Reading a minibinder's interface with a PAS domain

The binder covers a largely hydrophobic stretch of a PAS fold-3 domain-containing protein from Tribonema minus: one face of a beta sheet, with a helix on either side.

Target sequence: MAWDADRVALAVDESGIGCWVWCTKSGEIAWNSHMYTLFDKEPSSGPISYEADFATRLHPDDFARISRLVEASVSCGTRFNACYRVLHRDGSAISIMACGGESVEGSMVGTCVDVTKLLTTKLHESGVASSEHPLLRQ

Starting binder, 67 residues: SDDEEEDFRRMKRRLSRVDPDQVRRWKRVWMYLEEAMENGGASSEIARVLVQNFREFIRFMMRALDQ

A model of the two together, with the target as the first chain:
């Protein structure tokens, strides 16, 4: 029984993991259901906009760093590995570890995992403010 | 190599003690990814990328735990 992209994406989504695909030639971005949850966006059938849906929700202190990393990965087709914060409408923020790589089909495929609990727990133990965590500076 | 795979198994066991629910969910995804990689085609290419993403995520988690 053969697996296909839809079955893989469904399994990833059911596991509470954000999954995204970015066609760098067309600029089209697709999100699974969990990505909408992570970025605090109402589900929609419309296309995802890098500027309107992703970049606007980045924590201001992470914006320039993440923008440069994304641009480098898209321009060079290289892997994207970064940790950053996403702002939610209730005033809270979550920390995301995002990993992405290029498929042979020429799209970037990535995952986003909420690591807030890990970073908050470790930060309390170390006494370092959450905005100062070394992994957020990468 | 077999040493690298054993290292990853040790890292996954350590993460299970910290966040067992997340590790169980990742294990299910990993099973599907291995099947997709074995079957070939377009889904195996996406699965290959996701397996590497998962390995990078494990490395991130271990660095966070060690700091």
């Amino acid at each position: 029984m053969a697996w296909d992209a839809d079955r893989v994406a469904l399994a990833v989504d059911e596991s509470g993991i954000g999954c995204w695909v970015w066609c760098t030639k067309s600029g089209e971005i697709a999100w699974n259901s969990h990505m909408y949850t992570l970025f605090d966006k109402e589900p929609s059938s419309g296309p995802i906009s890098y500027e309107a849906d992703f970049a606007t929700r980045l924590h201001p202190d992470d914006f320039a760093r993440i923008s440069r990393l994304v641009e480098a990965s898209v321009s060079c087709g290289t892997r994207f590995n970064a940790c950053y914060r996403v702002l939610h409408r209730d005033g809270s923020a979550i920390s995301i570890m995002a990993c992405g790589g290029e498929s042979v089909e020429g799209s970037m495929v990535g995952t986003c995992v909420d690591v807030t609990k890990l970073l908050t727990t470790k930060l309390h133990e170390s006494g370092v403010a959450s905005s100062e965590h070394p992994l957020l500076r990468q | 190599s077999d040493d690298e795979e054993e290292d990853f198994r040790r890292m996954k066991r350590r993460l299970s003690r910290v966040d067992p629910d997340q590790v169980r969910r990742w294990k299910r995804v990993w099973m599907y990814l291995e099947e997709a990689m074995e079957n070939g085609g377009a889904s195996s290419e996406i699965a290959r990328v996701l397996v590497q993403n998962f390995r990078e995520f494990i490395r991130f988690m271990m660095r966070a735990l060690d700091q």

At the outset, the binder's second helix lies along the target's N-terminal segment, from W3 to I17. Its third helix crosses the sheet, passing target V109, C99, R79 and M97 on the way to L118. All structures here are computed, so every effect on binding is a prediction rather than a measurement. Mutations are always in the binder, and each trial builds on the running best.

Here's my read on the first trial, N53Y/R63S: probably a large loss in predicted affinity. Binder N53 hydrogen-bonds to target R79 and the backbone of C99, while binder R63 reaches target L135 and Q138. The mutant has no reliable pose. Tyrosine may be too bulky against the sheet and serine too short to replace arginine, but the two effects cannot be separated.

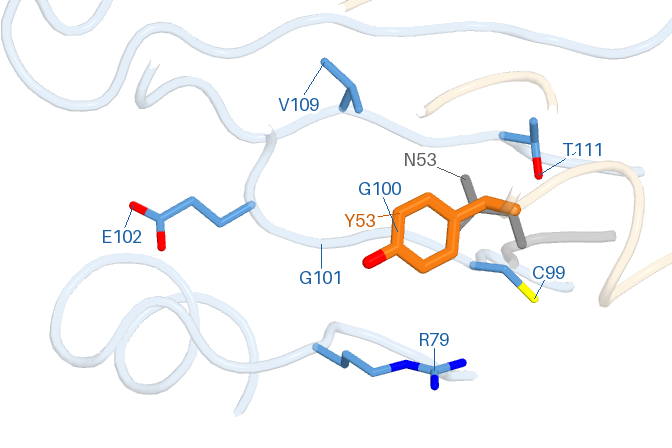
N53Y near target R79 and C99, with the old side chain gray, the new one orange and target residues blue. Each close-up shows one of several predicted models, with close polar atoms joined by dashes; a bond that most other predictions lack is treated as absent in the text.

The binder with N53S/Q67L is predicted to be much weaker than the running best. Again, no dependable pose emerges. Serine may fall short of asparagine's partners, although binder Q67, which rests on target P134, changes too. Having lost with both a larger and a smaller replacement, N53 becomes a suspect.

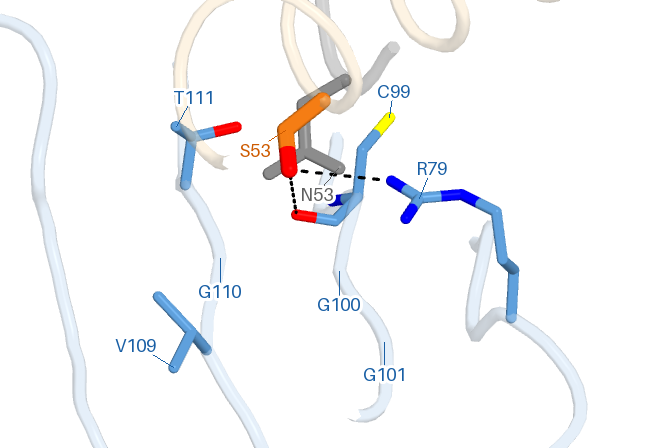
N53S near target R79, C99 and T111.

The takeaway for E35L/E56L is that predicted binding deteriorates sharply. Binder E35 has no steady contact, whereas E56 lies against target N81, near R79. Leucine may suit that polar patch poorly, but the model settles on no trustworthy pose to show it. The starting design remains the running best.

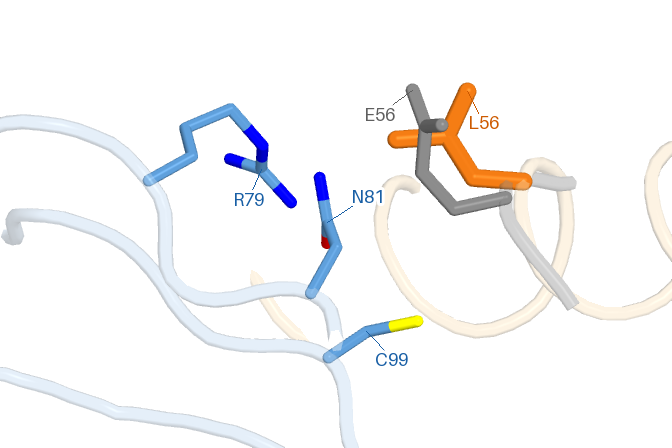
E56L beside target R79, N81 and C99.

My read on W26F is a probable gain in predicted affinity. In the second helix, phenylalanine covers target I17 and V113 just as tryptophan does, and binder N39 picks up contact with target W3. The smaller ring may fit more comfortably, though the contacts offer little explanation. W26F is carried forward.

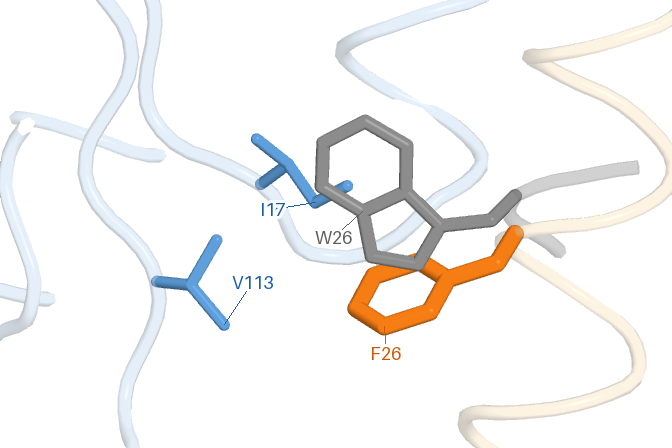
W26F with target I17 and V113.

With N39E, the binder is predicted to be comparable to the running best. This loop residue gives up a hydrogen bond to the backbone of target M1 and contact with A2 and W3, gaining a salt bridge to R7. The exchange seems about even, and N39 stays.

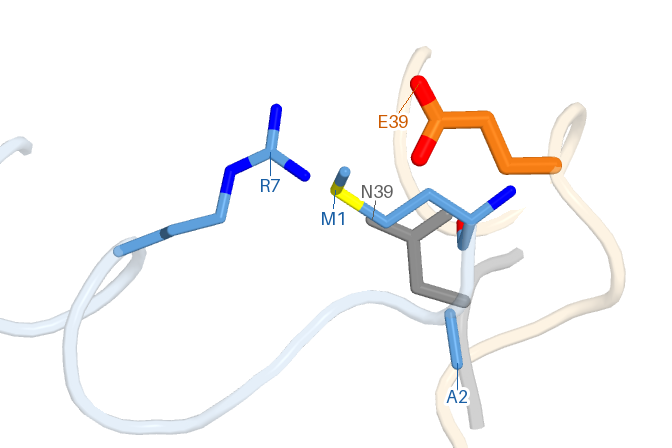
N39E near target M1, A2 and R7, with the old binder laid onto the new pose.

For Y32E/E56D, predicted binding improves. Binder position 32 leaves target W3, keeps A11 and forms a salt bridge with R7. On the third helix, D56 retains contact with target N81 and C99, adding a hydrogen bond to N81 and a salt bridge with R79. Both acids find an arginine, so either could account for the gain, and both are kept.

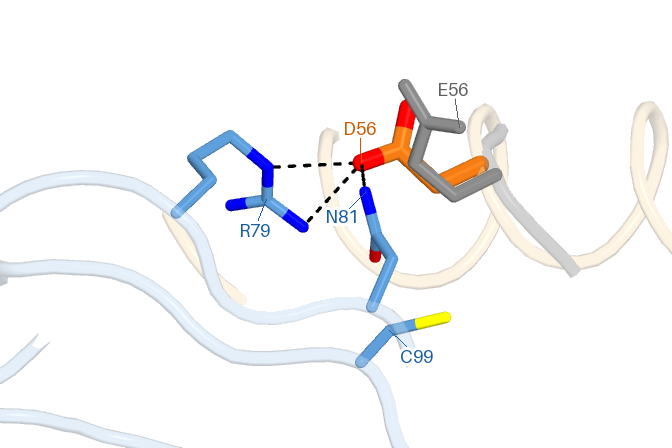
E56D with target R79, N81 and C99.

S44D probably brings a loss in predicted affinity. Neither serine nor aspartate touches the target steadily from this loop position, and the small shifts elsewhere do not explain the result. The running best is unchanged.

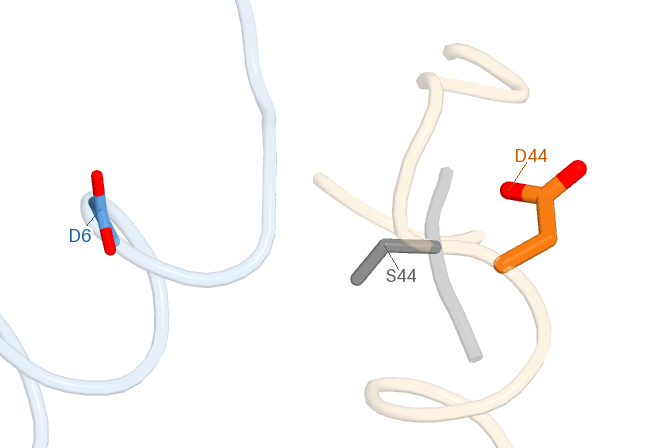
S44D near target D6.

The binder carrying V29L/F60I is expected to be stronger than the running best. Valine at 29 touches only target V12, while the longer leucine also reaches A11 and S15. Isoleucine at 60 keeps target M97 and gains N81, but lets go of C83, V115 and L135. Elsewhere, binder L15 meets target L118, and binder Q22 hydrogen-bonds to the backbone of target S15. The helices may seat better overall, though neither mutation can claim the credit. Both go forward.

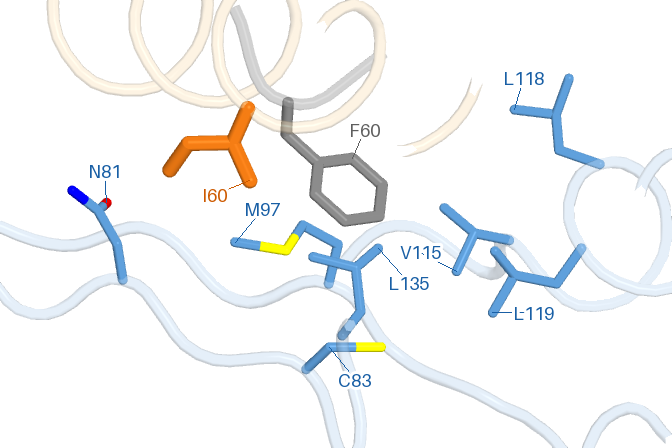
F60I among target N81, M97, V115 and L135.

The takeaway for F57Q is a steep drop in modelled binding. Binder F57 sits on the sheet over target M97, V113 and V115. Glutamine loses V115 but hydrogen-bonds to target T111 and the backbone of M97. A buried polar group must give up its bonds to water, so these new bonds probably cannot repay the loss of a hydrophobic ring. F57 stays.

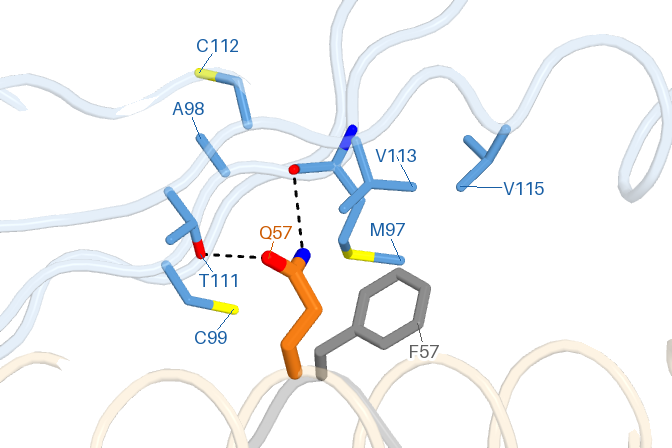
F57Q among target M97, T111, V113 and V115.

My read on S44D/E45P is that predicted affinity probably rises. P45, at the start of the third helix, touches target S103 as well as V104. D44 now rests against target D4 and A5 and hydrogen-bonds to the A5 backbone. Binder D19 gains a salt bridge with target K117, while binder E32 trades target R7 for W3. Since S44D alone scored worse on an earlier design, the rigid proline may be positioning the loop so that aspartate becomes useful. The pair joins the running best.

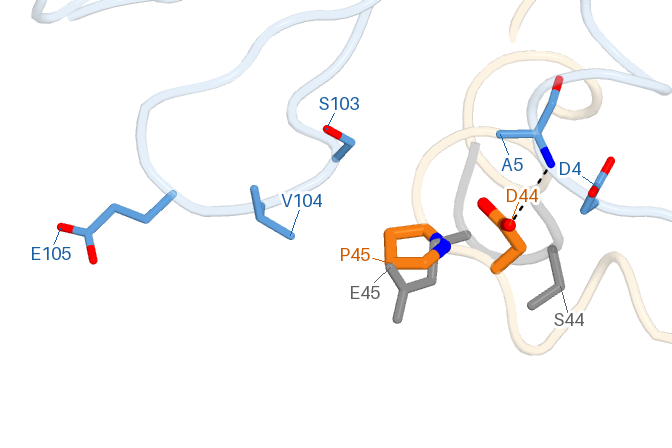
S44D and E45P with target D4, A5, S103 and V104.

With D19S/N39E, the binder is predicted to be far weaker than the running best. Serine loses the salt bridge to target K117. E39 only grazes target M1 and W3, and the backbone hydrogen bonds from binder positions 39 and 41 to target W3 disappear. N39E was neutral earlier, but the loop now makes different contacts, so either mutation could be responsible.

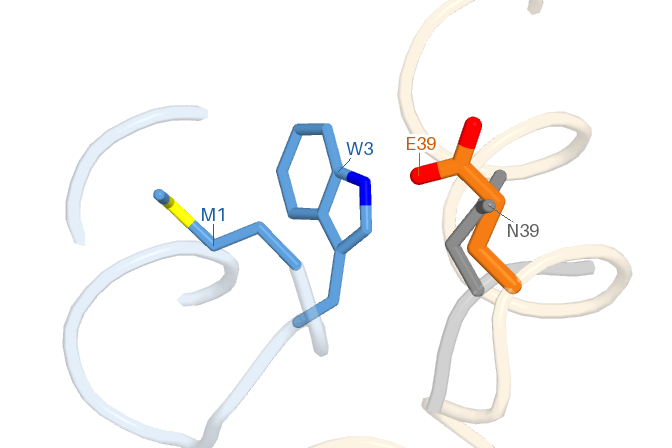
N39E near target M1 and W3.

For A36I/A47L, predicted binding deteriorates badly. Binder A36 lies against target W3, whereas isoleucine merely brushes V8. Position 47 touches target V8 as either alanine or leucine. Binder E32 and E35 also leave target W3 and pair with R7, suggesting that added bulk displaces the tryptophan.

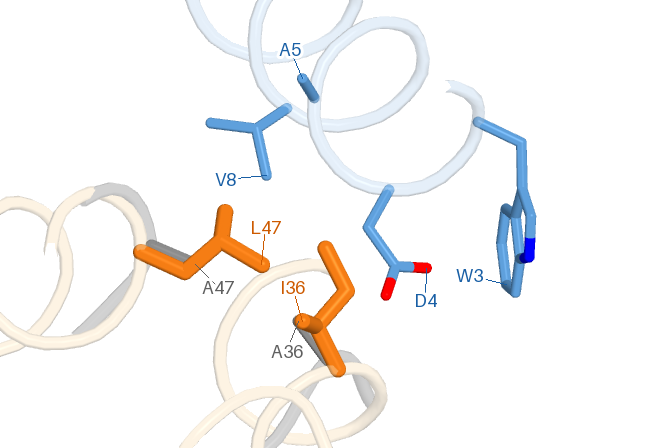
A36I and A47L near target W3, A5 and V8.

My read on Q22S/A36I is another large loss in predicted affinity. Serine gives up the hydrogen bond from binder Q22 to the backbone of target S15. I36 again loses target W3, as do binder E32 and the backbone of N39. The repetition hints that position 36 has little room, although two changes are still in play.

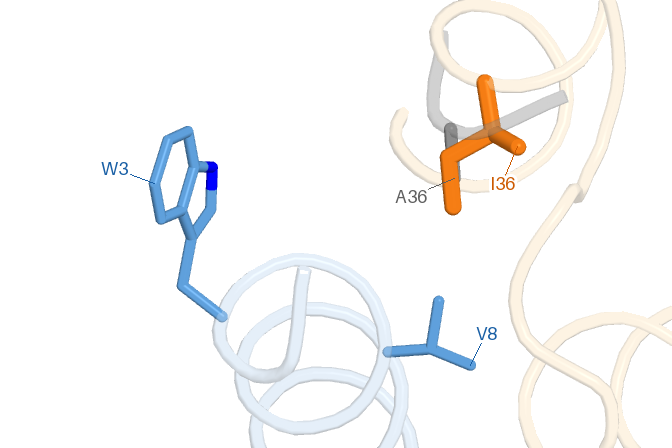
A36I near target W3 and V8.

The binder with Q22S alone is expected to be weaker than the running best. Serine appears too short to reach target S15 from the second helix. This drop is milder than the previous one, which implies that A36I adds a cost of its own. Q22 is retained.

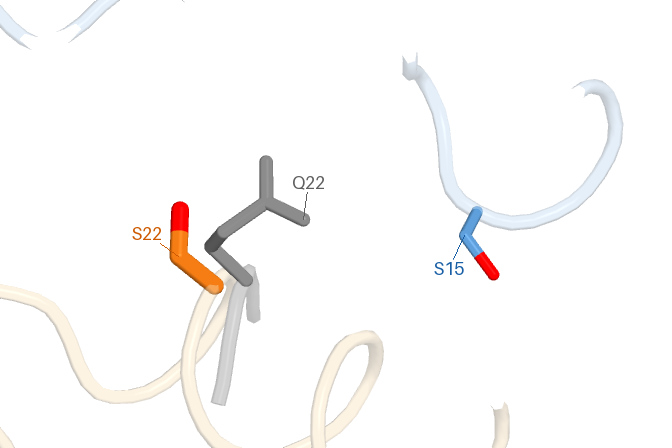
Q22S beside target S15.

The takeaway for E35L/L65M is that predicted binding holds steady. Leucine at 35 still touches target W3. Methionine at 65 preserves the contacts with target L118 and K122, including a backbone hydrogen bond. The binder's loop loses its backbone bonds to target W3 while E32 regains R7, perhaps in compensation. This tolerance also points toward E56L as the problem in the third trial, albeit on a different background. Neither mutation is kept.

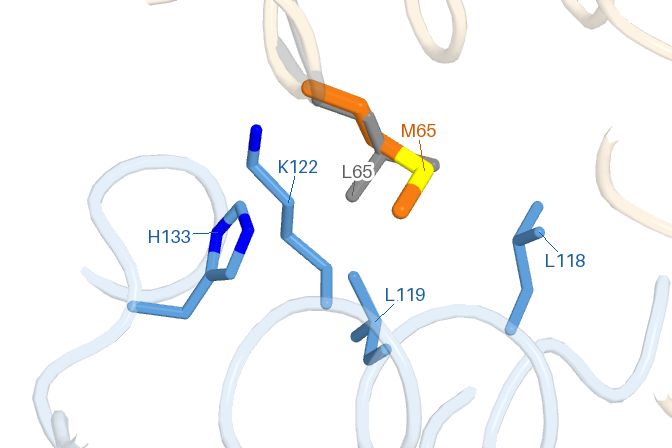
L65M with target L118 and K122.

A36I/L50I probably means a loss in predicted affinity. I36 lies against target R7 and V8 instead of W3, and I50 keeps target V8 and V109 but loses A9. Every design containing A36I has fared worse and lost contacts to target W3, so the effect of L50I itself remains uncertain.

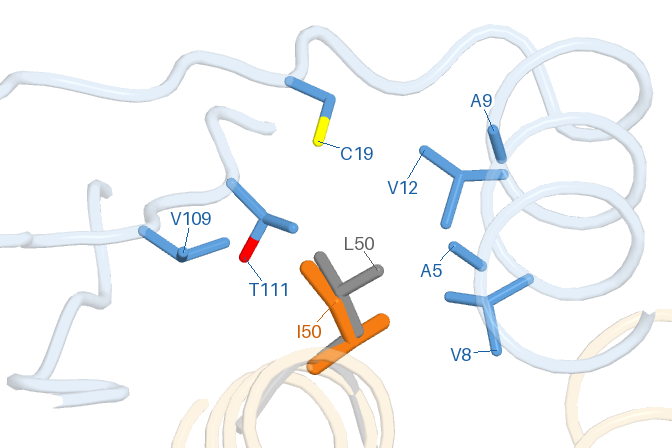
L50I among target V8, A9 and V109.

With V49Q, the binder is predicted to be on a par with the running best. Valine lies on target G101, S103 and V109. Glutamine keeps G101 and exchanges the other contacts for hydrogen bonds to target R79 and the E102 backbone. This part of the sheet seems to accept either chemistry, and V49 stays.

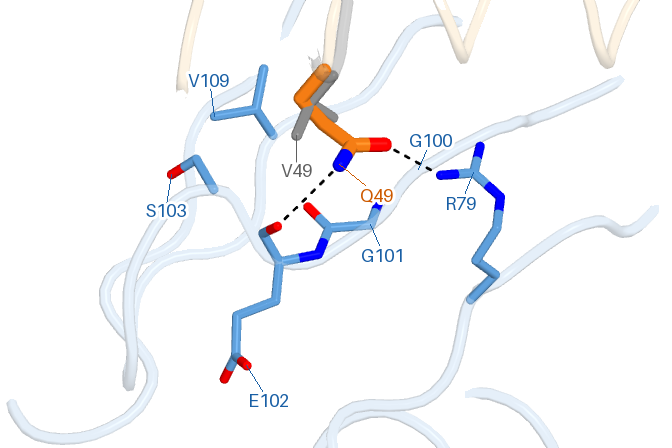
V49Q near target R79, G101, E102 and V109.

For D7E/N53A, predicted binding deteriorates. Position 7, in the first helix, has no steady target contact with either acid. Binder N53 hydrogen-bonds to target R79 and the backbones of C99, G100 and V109, whereas alanine only touches C99. Losing that network is the likelier cause, consistent with the earlier substitutions here, though N53 is never changed alone.

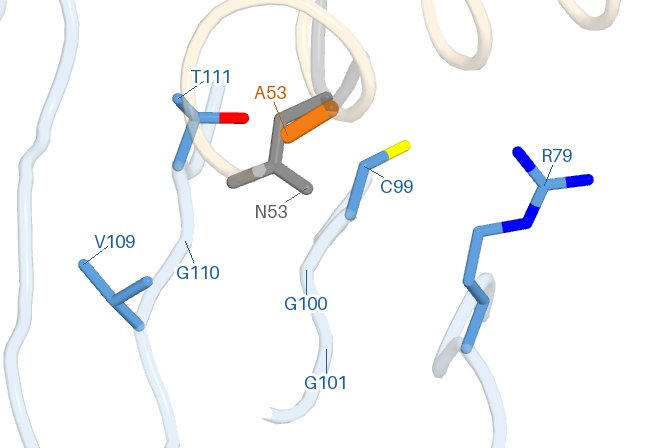
N53A near target R79, C99, G100 and V109.

The best design overall comes from the tenth trial and carries W26F/V29L/Y32E/S44D/E45P/E56D/F60I. It has a confidently modelled interface and is predicted to bind far better than the start.

Final binder: SDDEEEDFRRMKRRLSRVDPDQVRRFKRLWMELEEAMENGGASDPIARVLVQNFRDFIRIMMRALDQ

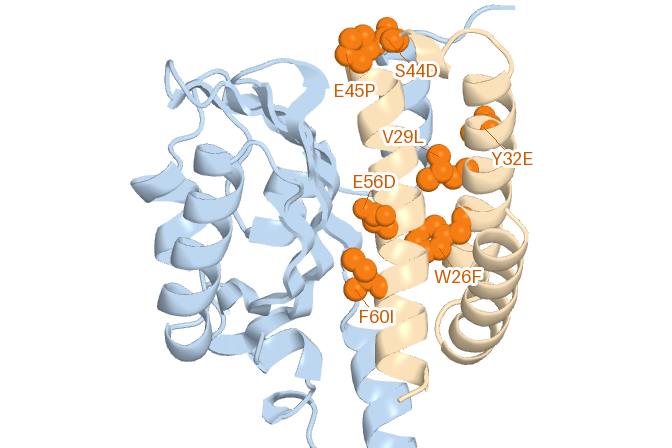
The final complex, with the target pale blue, the binder pale orange and side chains that differ from the start as orange spheres.

On the target's sheet, the predictions favor a hydrophobic ring at binder position 57 over target M97, V113 and V115. Beside it, they favor asparagine at 53 to hydrogen-bond with the strands and aspartate at 56 to pair with target R79. Along the target's N-terminal segment, they favor glutamine at binder position 22 to reach S15, phenylalanine at 26 against I17, and a small alanine at 36 next to W3. Binder L29 with I60, E32 with D56, and D44 with P45 are supported as pairs, while positions 35, 49 and 65 look more forgiving.

The predictions argue against glutamine at 57, replacing N53, shortening Q22, adding bulk at 36 and, less certainly, leucine at 56. They also suggest judging the loop from 39 to 45 as a unit, since the effect of a mutation there seems to depend on the rest of the design.